# Swaps in a minibinder against the penicillinase repressor

The target was the penicillinase repressor from Bacillota.

Target sequence: MSLIKFTNRELKVMYILWESDRALTASEIFEFIGDNKFSIFSIQNALQSLLSKNAVAVASYTKVFKTTARKYKPAISSNDYAFMQFSQYYSPKESKSDIPNLVSTLIKSEGENIDKETLDELEKLIEIKKAQYKQAQEKNVRRPIDDNNLEHSDHNNH

Starting binder: SNMTVPEMVIKLLDIQLEIVALLKEGNKKAKDKAEKLLKEHKKLFKELEKQARKDGVEDDPLYVDVHNFLKGMFIILEKVYQIVFKPYMN

The two are predicted to dock like this:
Amino acid sequence: MSLIKFTNRELKVMYILWESDRALTASEIFEFIGDNKFSIFSIQNALQSLLSKNAVAVASYTKVFKTTARKYKPAISSNDYAFMQFSQYYSPKESKSDIPNLVSTLIKSEGENIDKETLDELEKLIEIKKAQYKQAQEKNVRRPIDDNNLEHSDHNNH
Amino acid sequence: SNMTVPEMVIKLLDIQLEIVALLKEGNKKAKDKAEKLLKEHKKLFKELEKQARKDGVEDDPLYVDVHNFLKGMFIILEKVYQIVFKPYMN
């Protein structure tokens, strides 16, 4: 399955749906966000995008005045989403390692013990991401001319 | 005075590393510290999203990639926190 990535708006919608114990209309999602930076129109657009990504599904319909509104539920779990983020940081050969199995077991199981190897693998993933992000930031600093700040003589390198 | 988007990203990744270290310790004092860091992460992650929108970088591929990583790892760390510290939960 291809990696699913969400925009900031899409992730906020998914977060509301994952925390809800029931399917929600676009209006209910808008109200739960409670942030005037997002319009109901932008929430509806995010839901259409999430439908096309198979990240949400229409669970039911409800009557609103003279019309019918969709109620949305997540089509992927928050754990499935988190697992998808892990898989992108392993080579296909390393994906045969125990870490994908441990992550899958953690997502499927509740109340199980967590061994040290699992914690070490989480630490490794975060360290790899931190190194990758720093390297990418170094390339960006070298390319653009800084019109606002004369302080960019500080080059991170090793 | 205000942190930049890259500075917030690095801080959040460092908070995640510190949470993992506390999960490895697994004692009551580590539970209390990890709980505080989880709350700090939630707060700073919201600030990151606000700043990325203000800076116009919320759709930048580098930001999108790390934003998704931070959220996915946080979901996992919250779950691991509950499992590891279950003996200390009321």

All structures and changes in binding were computed rather than measured, and reflect how a model judged each variant's predicted interface.

## Binder helices 1 and 3

Round 1 put phenylalanine in place of both Gln16 and Ile83 of the binder, and predicted binding was essentially unchanged. Phe16 lay against target Ile126, as glutamine had. Phe83 kept target Ile114 and traded Asn113 for Leu106, Glu110 and Gly111. The starting design remained the incumbent, the best so far and the basis for the next round.

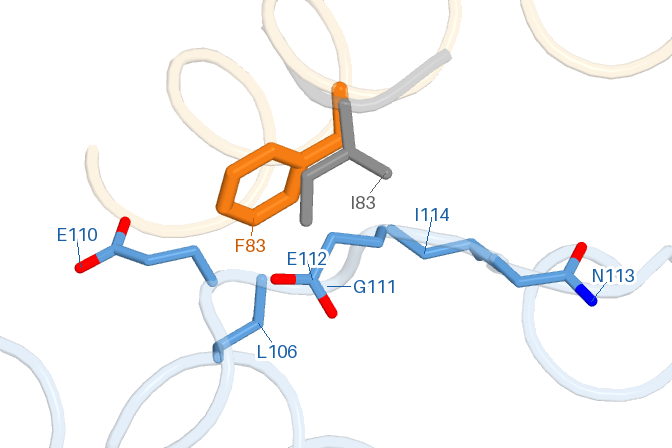
Phenylalanine (new, orange) in place of Ile83 (old, gray), with target residues in blue, including Leu106, Gly111 and Ile114. Only one of the repeated predictions is pictured each time, with dashes for its possible hydrogen bonds; some don't hold up in repeat predictions, and the text doesn't count them.

Round 2 tried arginine in place of Gln16, isoleucine in place of Leu17 and tyrosine in place of Phe69. Predicted binding was far weaker, and the swaps were dropped. All three original residues had touched target Ile126, but the variant could not be placed reliably, so no new contacts could explain the loss.

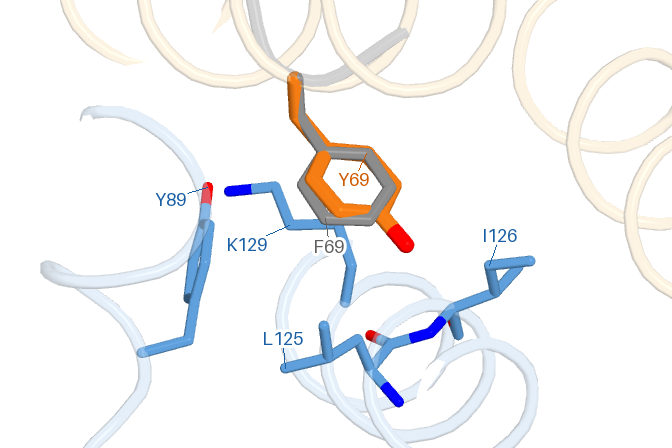
Tyrosine in place of Phe69, laid onto the earlier pose, near target Tyr89, Leu125, Ile126 and Lys129.

With phenylalanine in place of Leu62 and Asn68, and isoleucine in place of Phe69, round 3 left predicted binding about level. Phe62 kept the same partners. Asn68 had hydrogen-bonded to target Tyr81 and the Phe6 backbone, whereas Phe68 packed against target Trp18, Tyr81, Ala82 and Gln85 in a shifted pose. Ile69 gave up target Leu125 and Ile126 but reached Phe86. New packing may have offset the lost bonds, and the incumbent stayed.

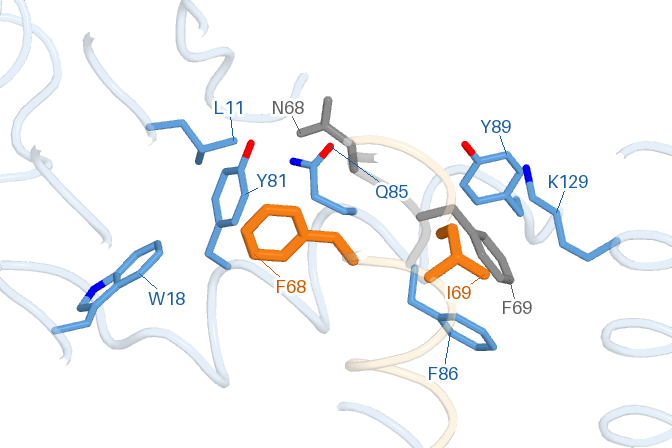
Isoleucine in place of Phe69 and phenylalanine in place of Asn68, with target Trp18, Tyr81, Phe86 and Tyr89.

Round 4 combined isoleucine in place of Leu17 and Phe69 with arginine in place of Lys71, to little effect on predicted binding. Each lost contacts on the target: position 17 with Glu123, position 69 with Leu125 and Ile126, and position 71 with Leu11. These appeared dispensable here, though the swaps were not kept.

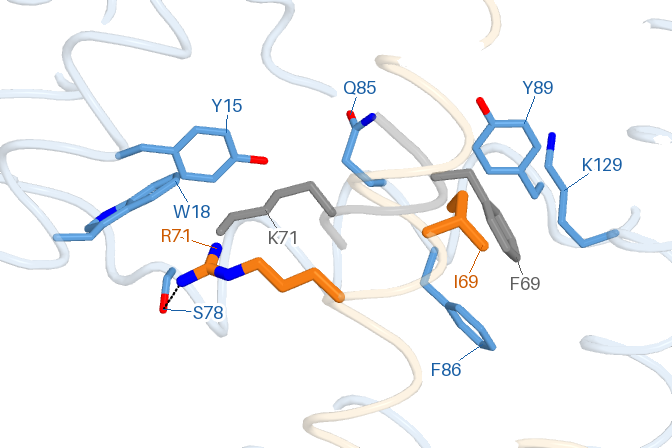
Isoleucine in place of Phe69 and arginine in place of Lys71, with target Tyr15, Tyr89 and Lys129.

## The hydrophobic face and its rim

Predicted binding held steady in round 5, with asparagine in place of Asp14, proline in place of Leu62 and tryptophan in place of Ile76. The salt bridge from position 14 to target Lys130 became a hydrogen bond, and Pro62 left target Tyr133 and Ala136. Trp76 added target Phe83, Leu102 and Leu106 to its neighbors, perhaps compensating. The incumbent stood.

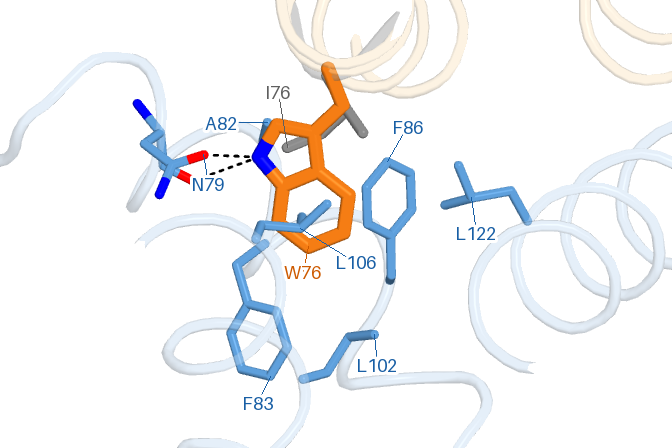
Tryptophan in place of Ile76, among target Ala82, Phe83, Phe86, Leu102, Leu106 and Leu122.

Round 6 brought isoleucine in place of Leu77 and threonine in place of Ile83, again without moving predicted binding or replacing the incumbent. Position 77 only grazed the target in either form. The smaller Thr83 lost target Asn113 but still met Ile114.

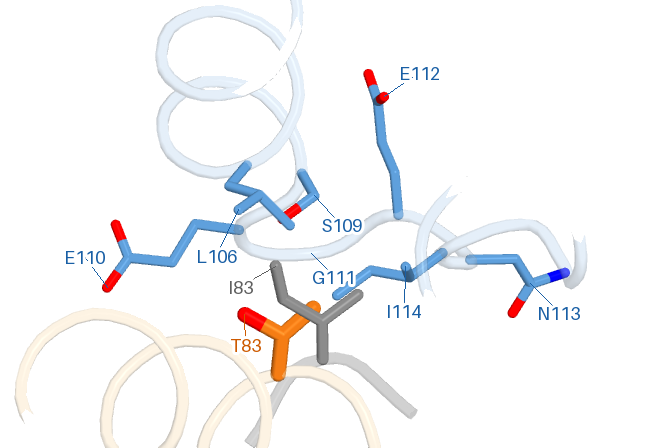
Threonine in place of Ile83, beside the target stretch from Ser109 to Ile114.

Methionine in place of Gln16 and alanine in place of Val84 made no clear difference to predicted binding in round 7, and neither was retained. Met16 still rested on target Ile126. Ala84 no longer reached target Ile114, suggesting that this contact contributed little.

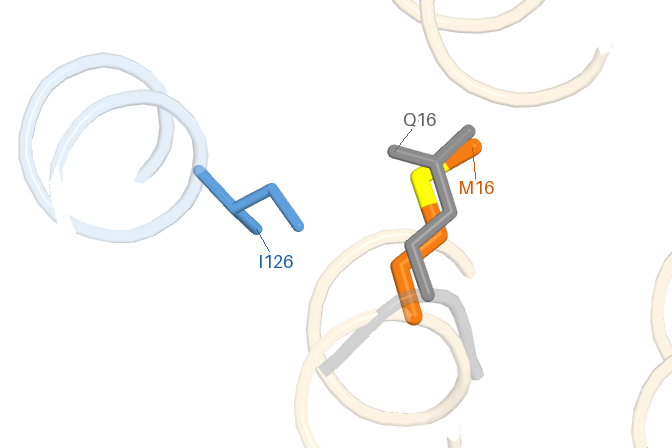
Methionine in place of Gln16, next to target Ile126.

Round 8 introduced histidine in place of Leu23, leucine in place of Ile76 and glutamate in place of Lys86. Predicted binding stayed much the same, as did the incumbent. His23 kept target Leu119, while Leu76 exchanged target Leu122 for Phe83 and Leu106, remaining in hydrophobic surroundings. Binder position 86 lost only a glancing contact.

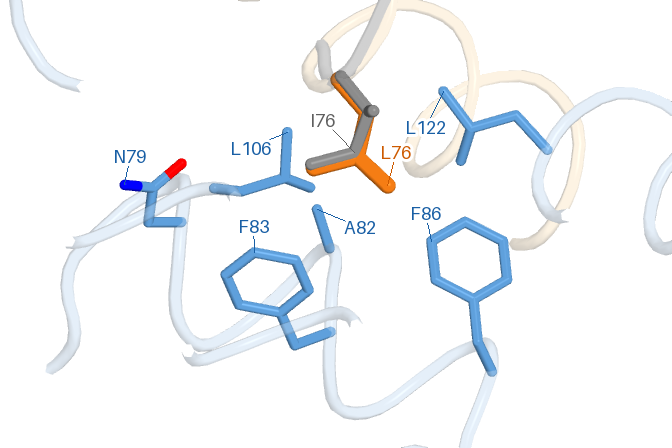
Leucine in place of Ile76, with target Ala82, Phe83, Phe86, Leu106 and Leu122.

In round 9, glutamate in place of Lys50 and methionine in place of Leu62 gave comparable predicted binding and were set aside. Position 50 had no lasting contact with the target under either charge. Met62 kept target Tyr133 and Ala136 and added Gln137.

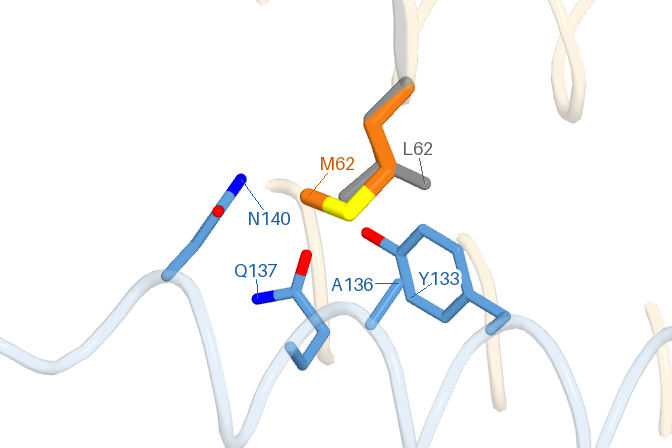
Methionine in place of Leu62, near target Tyr133, Ala136 and Gln137.

Round 10 used threonine in place of Val9 and isoleucine in place of Val20 and Val66, and predicted binding was unchanged. Positions 9 and 66 kept their partners. Ile20 spread from target Glu123 to Leu119, Leu122 and Ile126, yet the extra packing did not displace the incumbent.

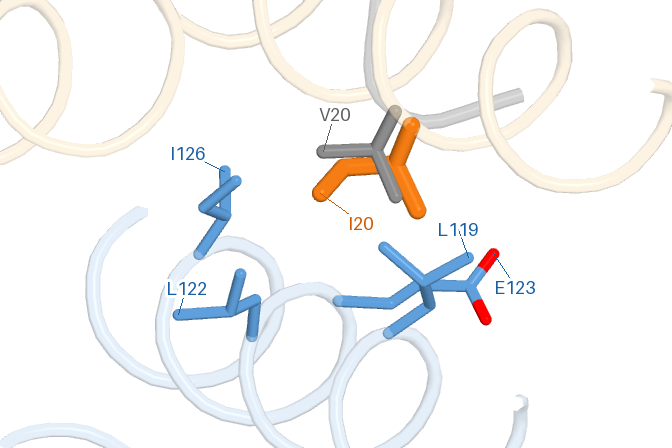
Isoleucine in place of Val20, with target Leu119, Leu122, Glu123 and Ile126.

## The middle of helix 3

Round 11 paired tyrosine in place of Phe69 with phenylalanine in place of Lys71. Predicted binding was stronger, and this became the incumbent. Tyr69 kept target Tyr89 and Lys129, gained Gln85 and Phe86, and hydrogen-bonded to the Leu125 backbone instead of packing against Leu125 and Ile126. Phe71 met target Leu11 and Tyr15 as lysine had, but an uncharged ring plausibly suited those residues better. Neither swap was tested alone. With Tyr69 accepted here and Ile17 tolerated in round 4, Arg16 became the likeliest cause of the loss in round 2.

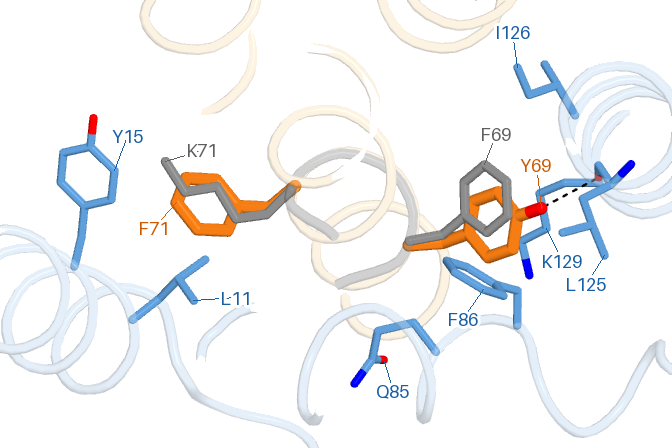
Tyrosine in place of Phe69 and phenylalanine in place of Lys71, with target Leu11, Tyr15, Gln85, Phe86 and Leu125.

Methionine in place of Leu23, glutamate in place of Val66 and tryptophan in place of Tyr69 strengthened predicted binding in round 12, and all were carried forward. Met23 stayed on target Leu119. Glu66 preserved valine's packing against target Lys129 and Tyr133 and added a salt bridge to that lysine. Trp69 gave up the backbone hydrogen bond but packed against target Leu125 and Ile126 as well as Gln85, Phe86, Tyr89 and Lys129. The charge pair, the broader ring or both could have helped.

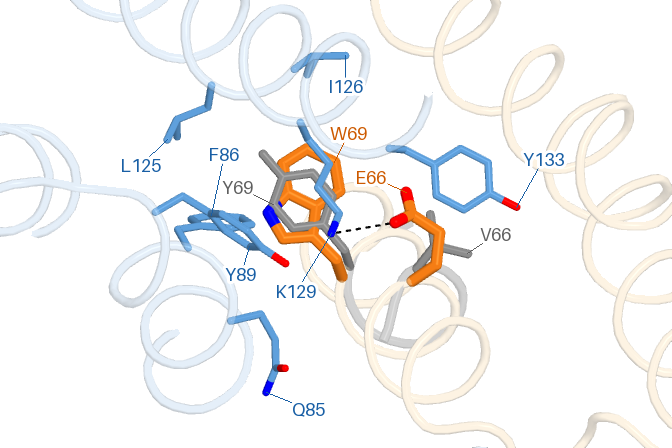
Tryptophan in place of Tyr69 and glutamate in place of Val66, with target Phe86, Tyr89, Leu125, Lys129 and Tyr133.

Round 13 tried tryptophan in place of Met73, tyrosine in place of Glu78 and methionine in place of Val84, and predicted binding was weaker. The pose shifted. Trp73 lost target Phe86, Leu125 and Ile126, keeping Leu122 and reaching Val103. Position 78 traded a hydrogen bond to target Tyr15 for packing on Phe86, and Met84 merely brushed target Ile114. A rigid ring may have fitted poorly where flexible methionine had sat. The incumbent was kept.

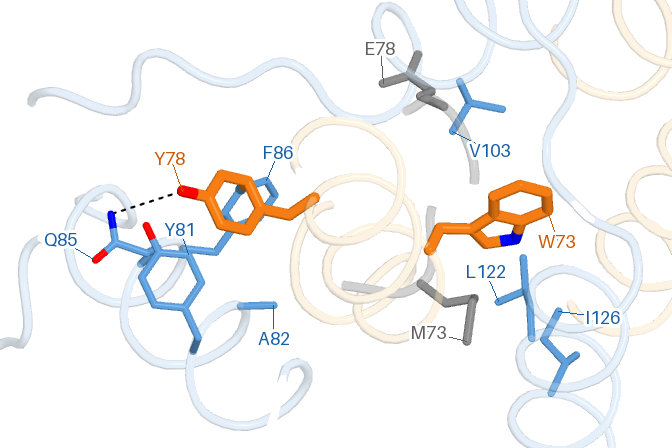
Tryptophan in place of Met73 and tyrosine in place of Glu78, with the old binder laid onto the new pose, near target Phe86, Val103 and Leu122.

Predicted binding weakened in round 14, with valine in place of Glu66 and asparagine in place of Gly72, so both were discarded. Val66 touched only target Tyr133, forfeiting the salt bridge to Lys129. Asn72 pressed against target Ala82 and Gln85 where glycine had made only faint contact, and binder Glu49 and His67 lost target Asn8. The missing charge pair or crowding at position 72 could have been responsible.

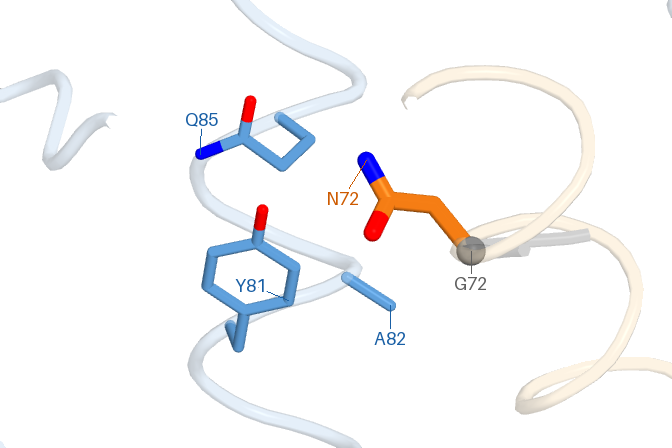
Asparagine in place of Gly72, facing target Tyr81, Ala82 and Gln85.

Round 15 put phenylalanine in place of Trp69 and leucine in place of Ile75, leaving predicted binding about the same and the incumbent intact. Phe69 retained only target Phe86, Tyr89 and Lys129. Leu75 kept target Trp18 and exchanged Ser78 and Tyr81 for Tyr15. Tryptophan's wider reach therefore seemed not to be essential.

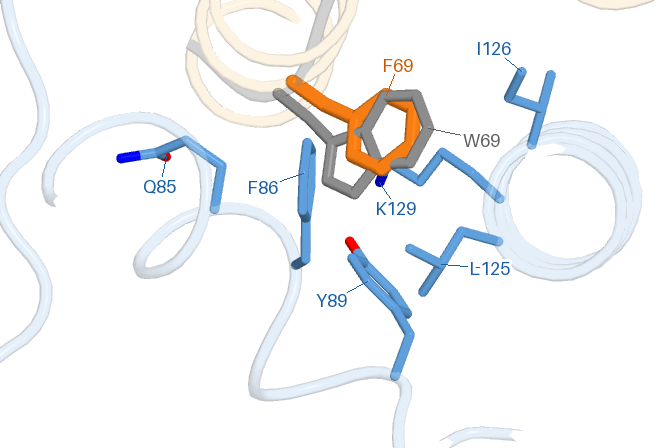
Phenylalanine in place of Trp69, with target Gln85, Phe86, Tyr89, Leu125, Ile126 and Lys129.

## Polar contacts around helix 3

Lysine in place of Glu66, glutamine in place of Lys79 and asparagine in place of Ile83 gave weaker predicted binding in round 16 and were not adopted. Lys66 lost contact with target Lys129, as like charges might. Gln79 kept a hydrogen bond to target Asn79 but not Ser78, and Asn83 left target Asn113 and Ile114. Both variants that removed Glu66 had lost ground, which suggested a role for its salt bridge, although each carried other swaps.

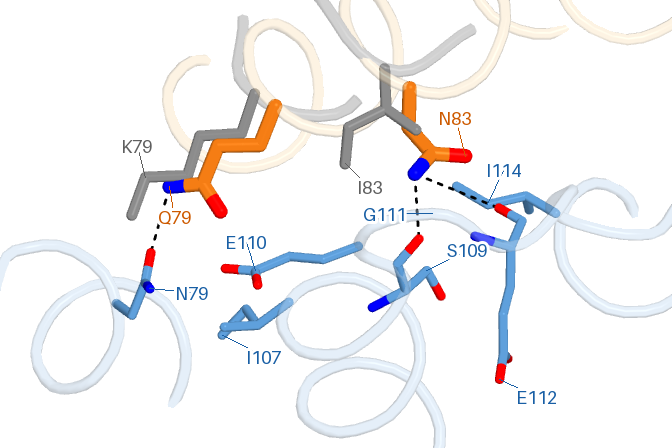
Asparagine in place of Ile83 and glutamine in place of Lys79, with target Asn79, Gly111 and Ile114.

Round 17 combined leucine in place of Asn68 with phenylalanine in place of Trp69. Predicted binding was far weaker, and the incumbent stood. Leu68 packed against target Tyr81 and Gln85 but lost the hydrogen bonds to Tyr81 and the Phe6 backbone, and binder Asp65 lost its salt bridge to target Lys5. Phe69 gave up target Gln85 and Leu125, but it had been tolerated in round 15, so Leu68 was the likelier cause. Phenylalanine at position 68 had been tolerated in round 3, possibly because its ring found replacement packing in a shifted pose.

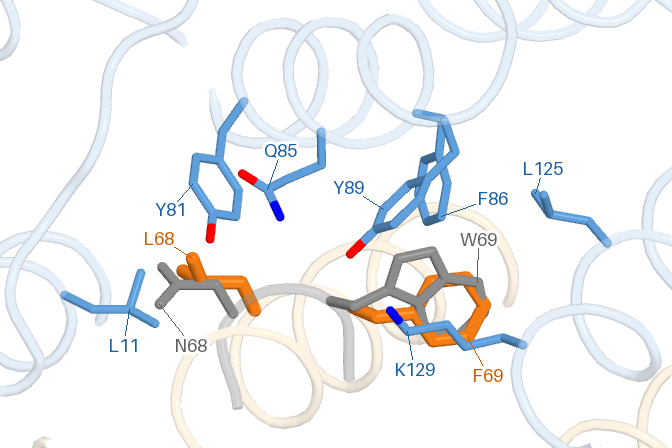
Phenylalanine in place of Trp69 and leucine in place of Asn68, with target Tyr81, Gln85, Phe86 and Tyr89.

With asparagine in place of Asp14, alanine in place of Glu58 and arginine in place of Lys79, round 18 gave much weaker predicted binding and was not kept. Asp14 had paired with target Lys130, Glu58 had hydrogen-bonded to target Asn8, and Lys79 to target Ser78 and Asn79. No trustworthy pose emerged, leaving the cause uncertain, though Asn14 had been tolerated in round 5.

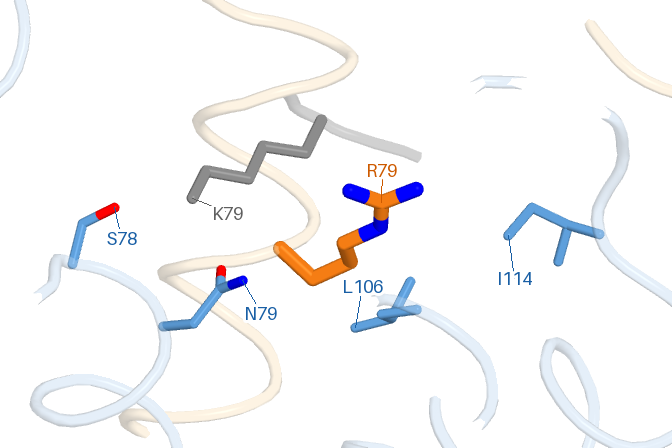
Arginine in place of Lys79, laid onto the earlier pose, near target Ser78, Asn79, Leu106 and Ile114.

## The interface as a whole

The best design was that of round 12, with methionine in place of Leu23, glutamate in place of Val66, tryptophan in place of Phe69 and phenylalanine in place of Lys71. Its interface was confidently modelled, and its predicted binding was far stronger than at the start.

Final binder: SNMTVPEMVIKLLDIQLEIVALMKEGNKKAKDKAEKLLKEHKKLFKELEKQARKDGVEDDPLYVDEHNWLFGMFIILEKVYQIVFKPYMN

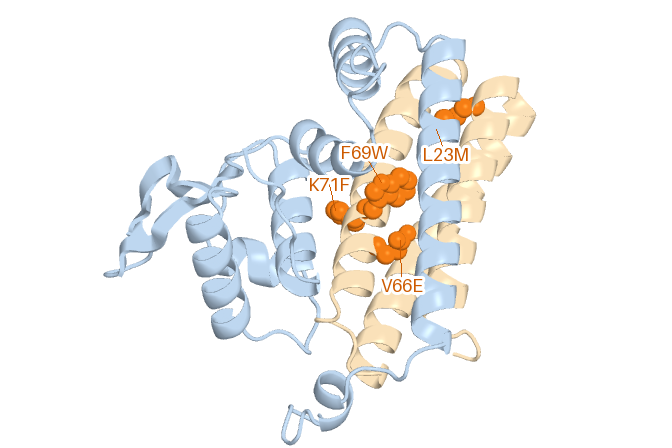
The whole final complex, with the target pale blue, the binder pale orange and side chains that differ from the start as orange spheres.

The predictions favored an interface centered on binder helix 3. The improved designs had aromatic residues at position 71, against target Leu11 and Tyr15, and at position 69, among target Phe86, Tyr89 and Lys129, although the particular ring at 69 seemed less important. Methionine at 73 and a hydrophobic residue at 76 covered the target patch around Phe86. Helix 1 lay along the target from Leu119 to Gln137, with hydrophobic residues at positions 10, 13 and 17 and salt bridges from Asp14 and Lys24.

Around this core, the predictions favored glutamate at 66 opposite target Lys129, asparagine at 68 bonded to target Tyr81 and the Phe6 backbone, and retention of Glu58, Glu78 and Lys79 with their hydrogen bonds. Extra packing at 20, 62, 76 or 83 brought no evident gain. They argued against arginine at 16, leucine at 68, tryptophan at 73, asparagine in place of Gly72 and loss of the negative charge at 66, with the caveat that each was seen only alongside other swaps.